Scientist: The target is the copper chaperone CopZ from Bacteroidota, and the starting design is a 76-residue minibinder.

Target sequence: MKTIIEIQNLKCGGCEKTITDNLSKIAGVSDVVVDHETSTVNLEYVSEDSLRKVIEKLSKLGYPVTGEKNDIGKKATSYVSCMIGKITS

Starting design: DDEDEKALKEIQKAQERLTKAIERGDIDELRKAGEELVEVIEKNADALGEEDADDILEFLEENFDDMVDAAKKRLR

The two are predicted to dock like this:
């Protein structure tokens, strides 16, 4: 199954590395591609449980799905996620 | 609001110190800057929300060795 998820706080190239690395670790998730221009994540998943875990992980990394709560804590998390992605590239 | 903006600015400043330490390959400064970033997150935990502050700290802990490795590559 394939999906395209629009997310918030996607500002820099380091964010793509963090998202790709962390989502690819989720069982039943593959072919993770981040599109910075559209602020979307494309992926393949095997079950709705896998997709739920993707959405939860995106929020924990500071990239909540468009329409979800995006307060200061989520923005701060995205700053750290972006920094780590740049550093570990 | 002003309290939220101050918290984000402090985090960004501590991150800049950390990033500069890595770019210079300065391991001692990296450890000090990492401690400063942790302190900034803890100080602002109420503004950030405890769950998000905990997630940030966990993420920093999980990736600290990779940060040290990045700094060591600059010494070469």
């Amino acid at each position: 199954m394939k999906t395209i998820i629009e997310i918030q706080n996607l500002k820099c190239g380091g964010c793509e590395k963090t998202i790709t690395d962390n989502l690819s670790k989720i069982a039943g998730v593959s072919d993770v591609v981040v599109d910075h221009e559209t602020s979307t994540v494309n992926l393949e998943y095997v079950s709705e449980d896998s997709l739920r875990k993707v959405i939860e992980k995106l929020s924990k990394l500071g990239y909540p799905v468009t329409g979800e709560k995006n307060d200061i804590g989520k923005k701060a998390t995205s700053y750290v996620s972006c920094m780590i992605g740049k550093i570990t590239s | 609001d002003d309290e939220d903006e101050k918290a984000l600015k402090e985090i960004q400043k501590a991150q800049e110190r950390l990033t500069k330490a890595i770019e210079r390959g300065d391991i001692d400064e990296l450890r000090k800057a990492g401690e400063e970033l942790v302190e900034v997150i803890e100080k602002n935990a109420d503004a950030l929300g405890e769950e998000d502050a905990d997630d940030i700290l966990e993420f920093l802990e999980e990736n600290f060795d990779d940060m040290v490795d990045a700094a060591k590559k600059r010494l070469r």

How does the binder sit?

Colleague: Its three helices meet a largely hydrophobic helical stretch near CopZ's C terminus. Helix 1 runs along target Ile72, Ala76, Tyr79, Val80, Met83 and Ile87, while helix 2 covers target Ile72 and Gly73. Helix 3 follows the target from Gly73 to Thr88 and forms salt bridges with its Lys60 and Lys74. These structures and all the binding effects, however plausible, are only predictions.

Scientist: What happens with the binder mutations Ile22Leu, Leu48Ser, Ile56Thr and Leu60Phe?

Colleague: That mutant greatly underperforms the starting design, our baseline, in silico, and has no reliable pose. Originally, Ile22 meets target Ile87, Leu48 covers target Ile72 and Gly73, and Ile56 and Leu60 share target Val80. Polar serine and threonine may weaken this hydrophobic surface, though no mutation is isolated.

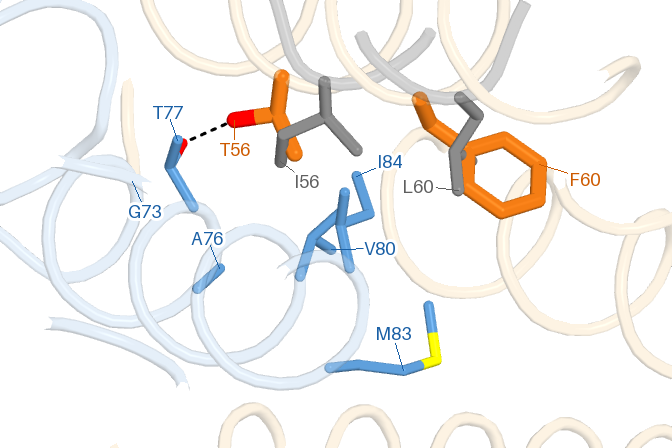
Ile56Thr and Leu60Phe, with old side chains gray and new ones orange, near target Ala76, Thr77 and Val80 in blue. In every panel, a dashed line is a polar contact in that particular model; the text goes by what most predictions agree on, which may be fewer bonds.

Scientist: How about Ala7Ser, Leu8Ile and Ile11Met, all in helix 1?

Colleague: They underperform in silico by a wide margin, leaving the binder's placement uncertain. Leu8 normally lies against target Ile72, Ala76 and Tyr79, while Ala7 and Ile11 only graze CopZ. Isoleucine branches closer to the backbone than leucine and might fit that patch poorly.

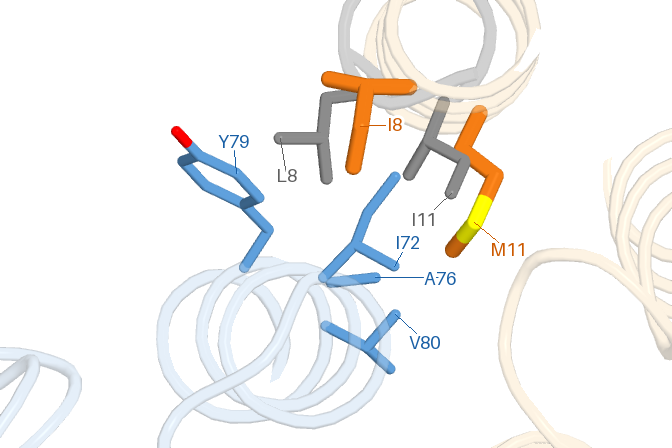
Leu8Ile and Ile11Met beside target Ile72, Ala76, Tyr79 and Val80.

Scientist: And Asp4Lys with Ala70Ser?

Colleague: This pair also underperforms heavily in silico, with no dependable pose. In the baseline, Asp4 rests on target Ile72 and Ala70 brushes target Ile87. Such modest contacts don't explain so large a drop.

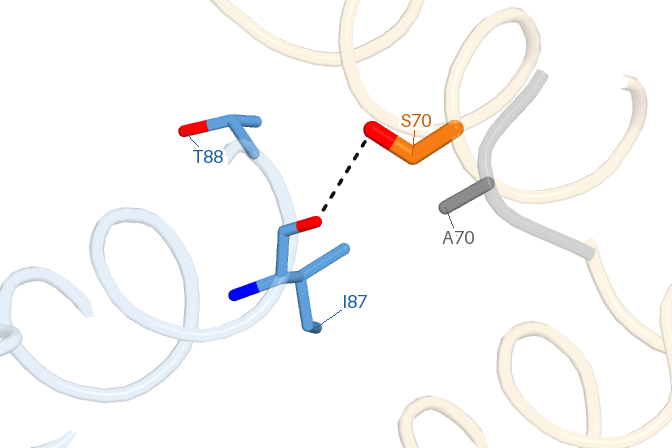
Ala70Ser near target Ile87 and Thr88.

Scientist: What do Leu18Trp, Thr19Val and Asp52Tyr do?

Colleague: In silico they underperform severely, and no convincing complex emerges. Leu18 originally contacts target Met83, which Thr19 skims, and Asp52 holds target Lys74 through a salt bridge and a hydrogen bond to its backbone. Tyrosine removes the negative charge, and either new aromatic side chain could crowd the interface.

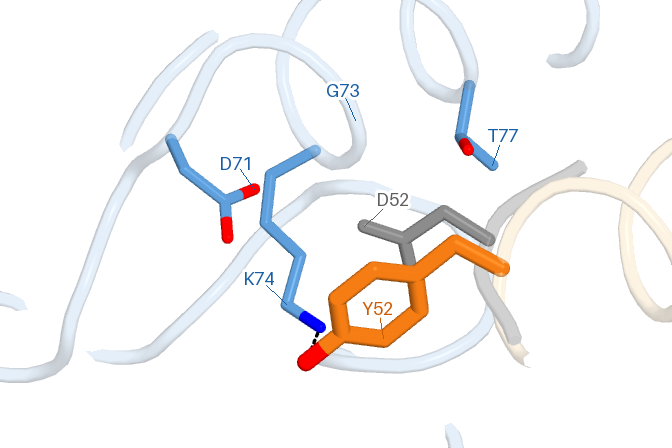
Asp52Tyr with target Asp71, Gly73, Lys74 and Thr77.

Scientist: How does Leu8Met with Phe59Leu fare?

Colleague: It outperforms the baseline in silico and replaces it. Met8 keeps target Ile72, Ala76 and Tyr79 and adds Lys75, perhaps thanks to its longer, flexible chain. In helix 3, Leu59 trades phenylalanine's contacts with target Thr18, Leu61, Ser81 and Ile84 for Val80. Either mutation could supply the gain.

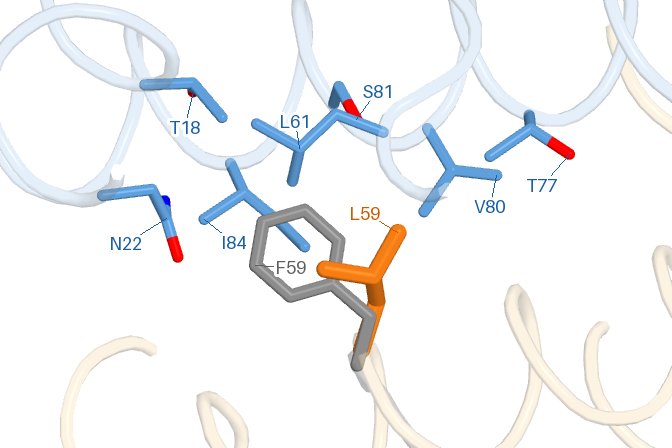
Phe59Leu among target Thr18, Leu61, Val80, Ser81 and Ile84.

Scientist: From there, what about Met8Ser and Asp52Leu?

Colleague: The mutant underperforms sharply in silico and cannot be placed with confidence. Serine is probably too short to span the target from Ile72 to Tyr79 as Met8 does, and leucine cannot reproduce Asp52's polar bonds to target Lys74.

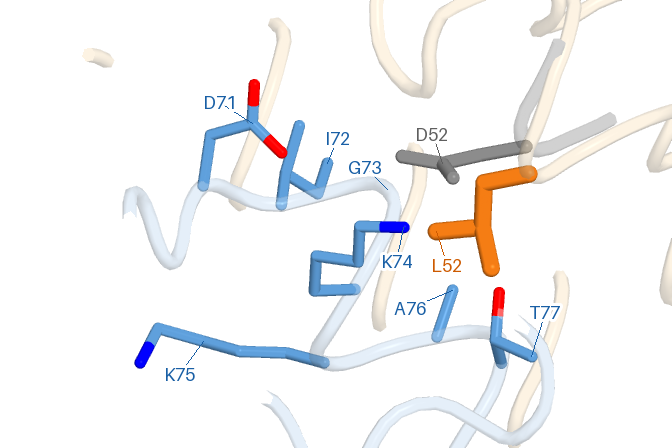
Asp52Leu, laid onto the earlier design's pose, near target Asp71, Gly73 and Lys74.

Scientist: And Met8Phe, Leu48Gln, Asp55Asn and Asn63Asp?

Colleague: Together they greatly underperform in silico, without a trustworthy pose. Met8 and Leu48 both contact target Ile72, where a rigid ring or polar amide may fit less well. Asn55 lacks the charge for the salt bridge to target Lys60, and Asp63 puts a charge where asparagine meets hydrophobic target Ile84.

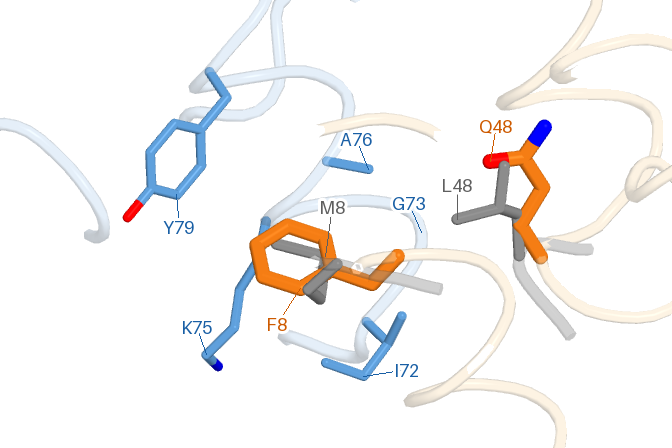
Met8Phe and Leu48Gln around target Ile72, Gly73, Ala76 and Tyr79.

Scientist: What comes of Leu18Met, Leu48Phe and Ile56Ala?

Colleague: They roughly match the baseline in silico and aren't kept. Met18 retains target Met83, and Phe48 adds target Ala76. Ala56 keeps target Thr77 but loses Ala76 and Val80. Elsewhere, binder Ile11 gains target Ala76 and Tyr79, while binder Gln15 loses target Val80. Gains and losses may cancel.

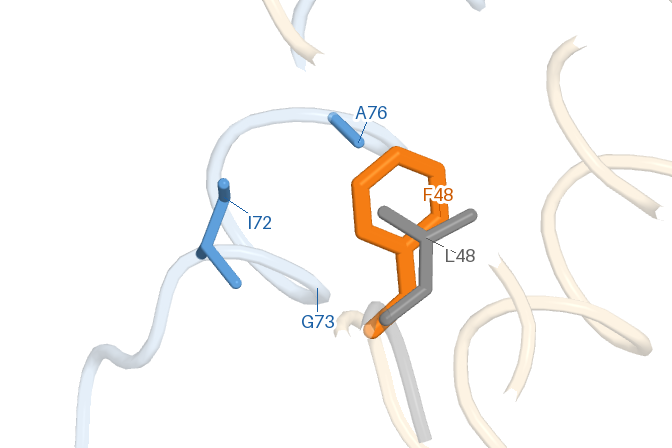
Leu48Phe beside target Ile72, Gly73 and Ala76.

Scientist: How about Ile22Phe with Asp55Trp?

Colleague: That mutant underperforms in silico. Phe22 still meets target Ile87, and Trp55 lies against target Lys60 but gives up the salt bridge. Binder Asp52 also loses its hydrogen bond to the backbone of target Lys74. These polar losses may outweigh a new contact between binder Ala70 and target Ile87.

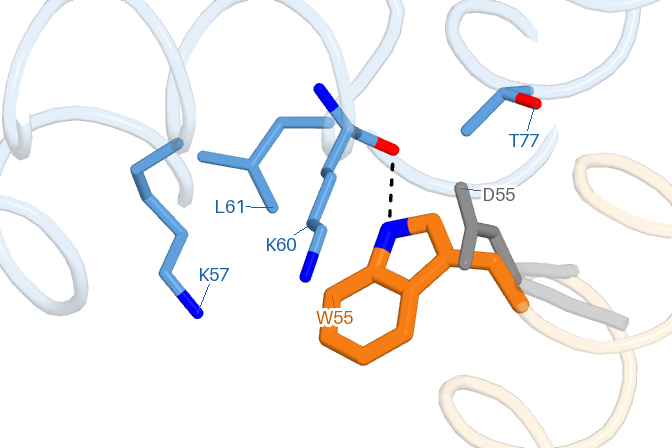
Asp55Trp near target Lys57, Lys60, Leu61 and Thr77.

Scientist: And Asp52Glu with Leu59Lys?

Colleague: They underperform by a large margin in silico. Glu52 keeps the salt bridge to target Lys74 but not the backbone hydrogen bond or packing there. Position 59 moves from target Val80 to Leu61, and binder Gln15 also leaves that valine. A charged lysine probably suits this hydrophobic area poorly.

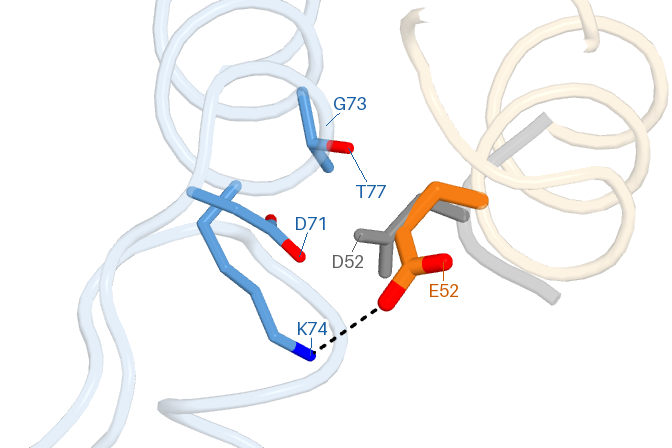
Asp52Glu with target Asp71, Gly73, Lys74 and Thr77.

Scientist: What do Gln12Leu, Glu23Met, Asp66Ser and Lys73Arg do?

Colleague: In silico this mutant outperforms the baseline, so all four carry forward. Leu12 takes over glutamine's contact with target Tyr79, plausibly giving the ring a better hydrophobic partner. Ser66 loosens the contact with target Thr88, Arg73 just brushes target Ile87 and Ser89, and position 23 still has no lasting contact. Binder Gln15 loses target Val80, so the contacts leave the source of the gain unclear.

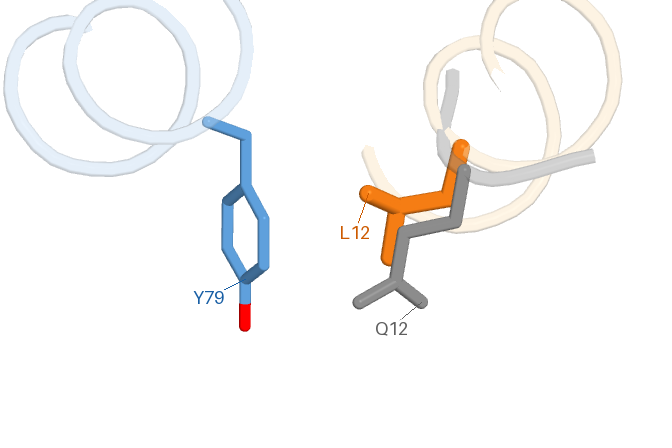
Gln12Leu beside target Tyr79.

Scientist: What about Gln15Ile, Asp52Ser and Arg76Gln?

Colleague: They outperform in silico, giving a new baseline. Ile15 gives up a hydrogen bond to the backbone of target Tyr79 but lies across Tyr79, Val80 and Met83, a patch that should suit a hydrophobic side chain. Ser52 keeps target Gly73, losing both the bonds to Lys74 and the possible repulsion from Asp71. Binder Leu59 gains contact with target Val80 and Ile84, while the binder's terminal position 76 stays unengaged. No mutation can take sole credit.

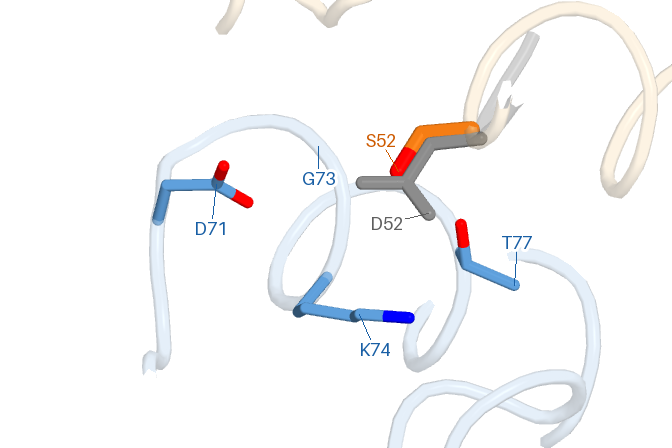
Asp52Ser near target Asp71, Gly73, Lys74 and Thr77.

Scientist: How do Thr19Tyr, Leu48Met, Ser66Tyr and Met67Trp fare?

Colleague: They underperform markedly in silico, and the pose shifts. Trp67 meets target Met83 instead of Ile87, Met48 only skims target Ile72, and neither tyrosine finds a steady partner. Binder Met8 loses target Ile72, and binder Ile15 loses target Tyr79 and Met83. The added bulk may push the binder out of place.

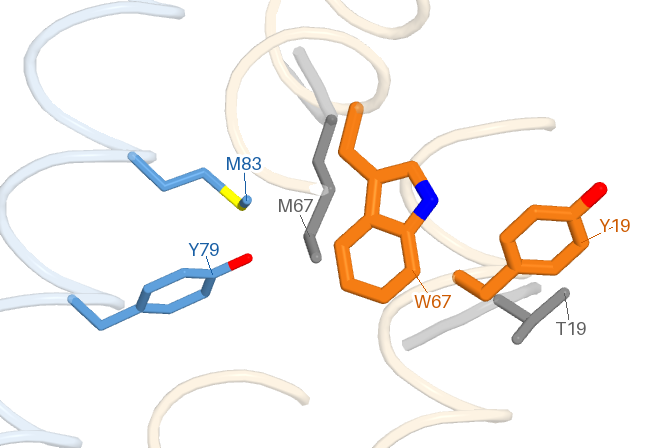
Met67Trp and Thr19Tyr near target Tyr79 and Met83, with the old binder laid onto the new pose.

Scientist: And Leu12Val, Leu48Val, Ile56Phe and Leu60Ile?

Colleague: This mutant strongly underperforms in silico, although each mutated position keeps its target partners. Despite some new contacts from helix 3, binder Met8 again loses target Ile72, and binder Ile15 loses target Tyr79 and Met83. Perhaps the larger Phe56, on target Ala76, Thr77 and Val80, props helix 1 away.

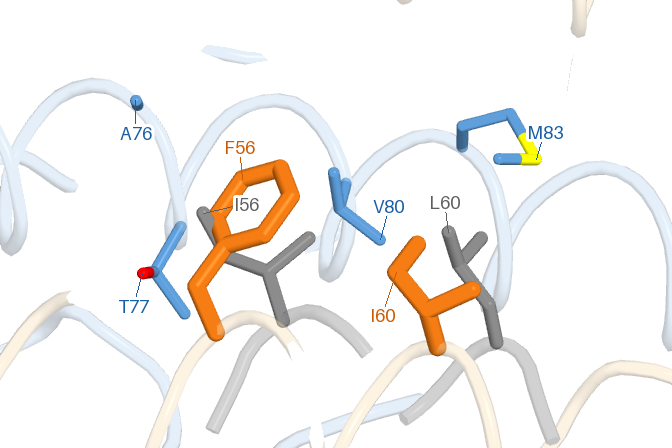
Ile56Phe and Leu60Ile with target Ala76, Thr77, Val80 and Met83.

Scientist: What happens with Asp4Ile, Ile15Val, Ile56Val and Leu60Glu?

Colleague: The set underperforms drastically in silico, with no credible placement. Binder Ile15, Ile56 and Leu60 all converge on target Val80 in the baseline. Shortening both isoleucines and replacing the leucine with a charge probably undermines that hydrophobic cluster. The role of Asp4Ile, near target Ile72, is unresolved.

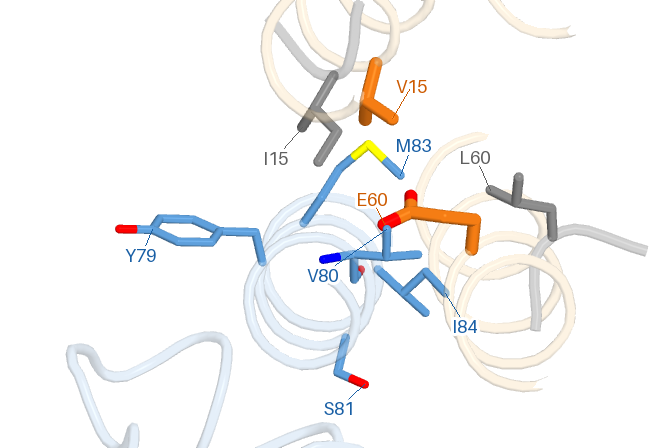
Ile15Val and Leu60Glu, laid onto the earlier design's pose, near target Tyr79, Val80, Met83 and Ile84.

Scientist: How about Leu18His with Leu57Val?

Colleague: In silico the pair underperforms. His18 still touches target Met83, but its polar ring may suit methionine less than a hydrophobic chain does. Position 57 has no sustained target contact before or after, so any effect there is probably indirect.

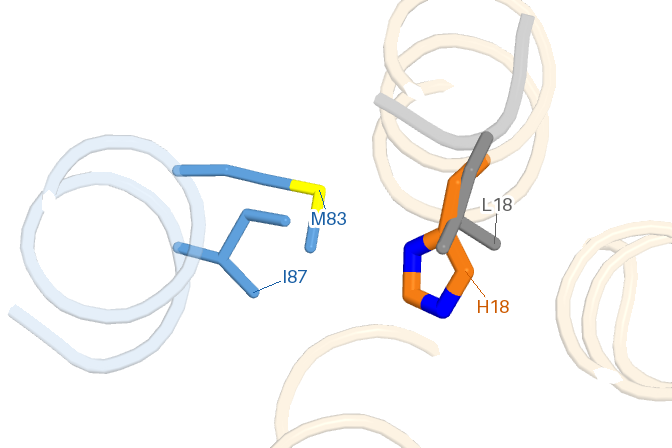
Leu18His beside target Met83 and Ile87.

Scientist: And Asp4Tyr with Ala47Leu?

Colleague: The mutant underperforms heavily in silico and adopts a different pose. In the baseline, Asp4 rests on target Ile72 and Ala47 grazes it, but neither replacement holds on to CopZ. There may be little room for larger side chains at this end.

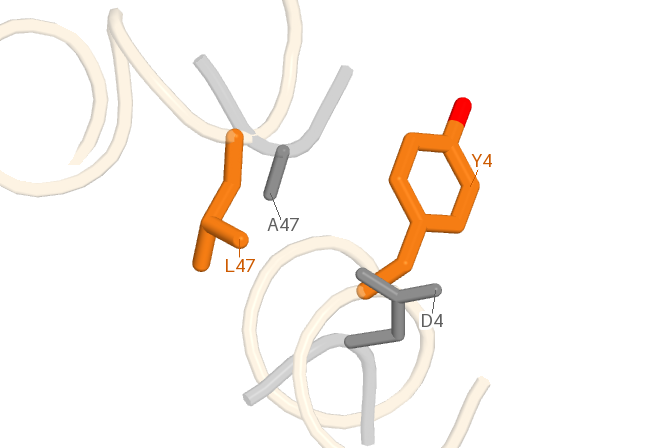
Asp4Tyr and Ala47Leu, with the old binder laid onto the new pose and no target residue close enough to draw.

Scientist: What do Ser52Asp and Leu75Ala do?

Colleague: They perform about level with the baseline in silico, so it stands. Asp52 recovers its salt bridge and backbone hydrogen bond to target Lys74, but again sits near negatively charged target Asp71, and binder Leu59 loses target Val80. Binder position 75 has no steady target contact either way. Aspartate's benefits and costs seem to balance.

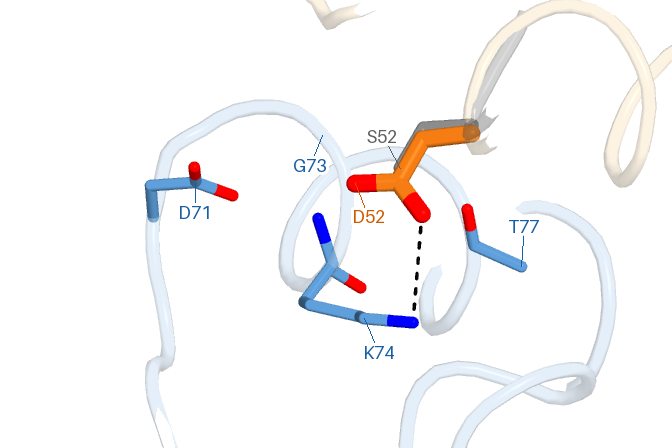
Ser52Asp with target Asp71, Gly73, Lys74 and Thr77.

Scientist: Which design is best overall?

Colleague: The one carrying Leu8Met, Gln12Leu, Gln15Ile, Glu23Met, Asp52Ser, Phe59Leu, Asp66Ser, Lys73Arg and Arg76Gln. It far outperforms the start in silico, with a confidently predicted interface.

Final design: DDEDEKAMKEILKAIERLTKAIMRGDIDELRKAGEELVEVIEKNADALGEESADDILELLEENFDSMVDAAKRRLQ

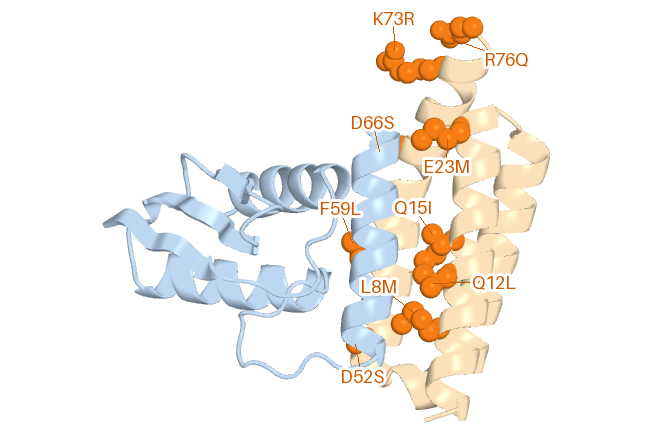
The whole final complex, with the target pale blue, the binder pale orange and side chains that differ from the start as orange spheres.

Scientist: So what does this target want from a binder?

Colleague: The predictions favor medium-sized hydrophobic side chains along CopZ's helix. In binder helix 1, that means Met8 spanning target Ile72 to Tyr79, Leu12 and Ile15 on that tyrosine, Leu18 on target Met83 and Ile22 on target Ile87. Binder Ile15, Ile56, Leu59 and Leu60 surround target Val80, while binder Leu48 and Met67 cover opposite ends of the stretch. At the edge, the favored design pairs its acidic Asp55 and Glu58 with target Lys60, and either serine or aspartate serves at binder position 52.

The predictions disfavor mutants that put charges near target Val80, make binder positions 8, 18, 48 or 56 polar, or remove Asp55's charge. Added aromatic bulk usually accompanies a loss too, although Phe48 is tolerated alongside Met18 and the small Ala56. Because the mutations all come in groups, each preference is an inference about predicted binding.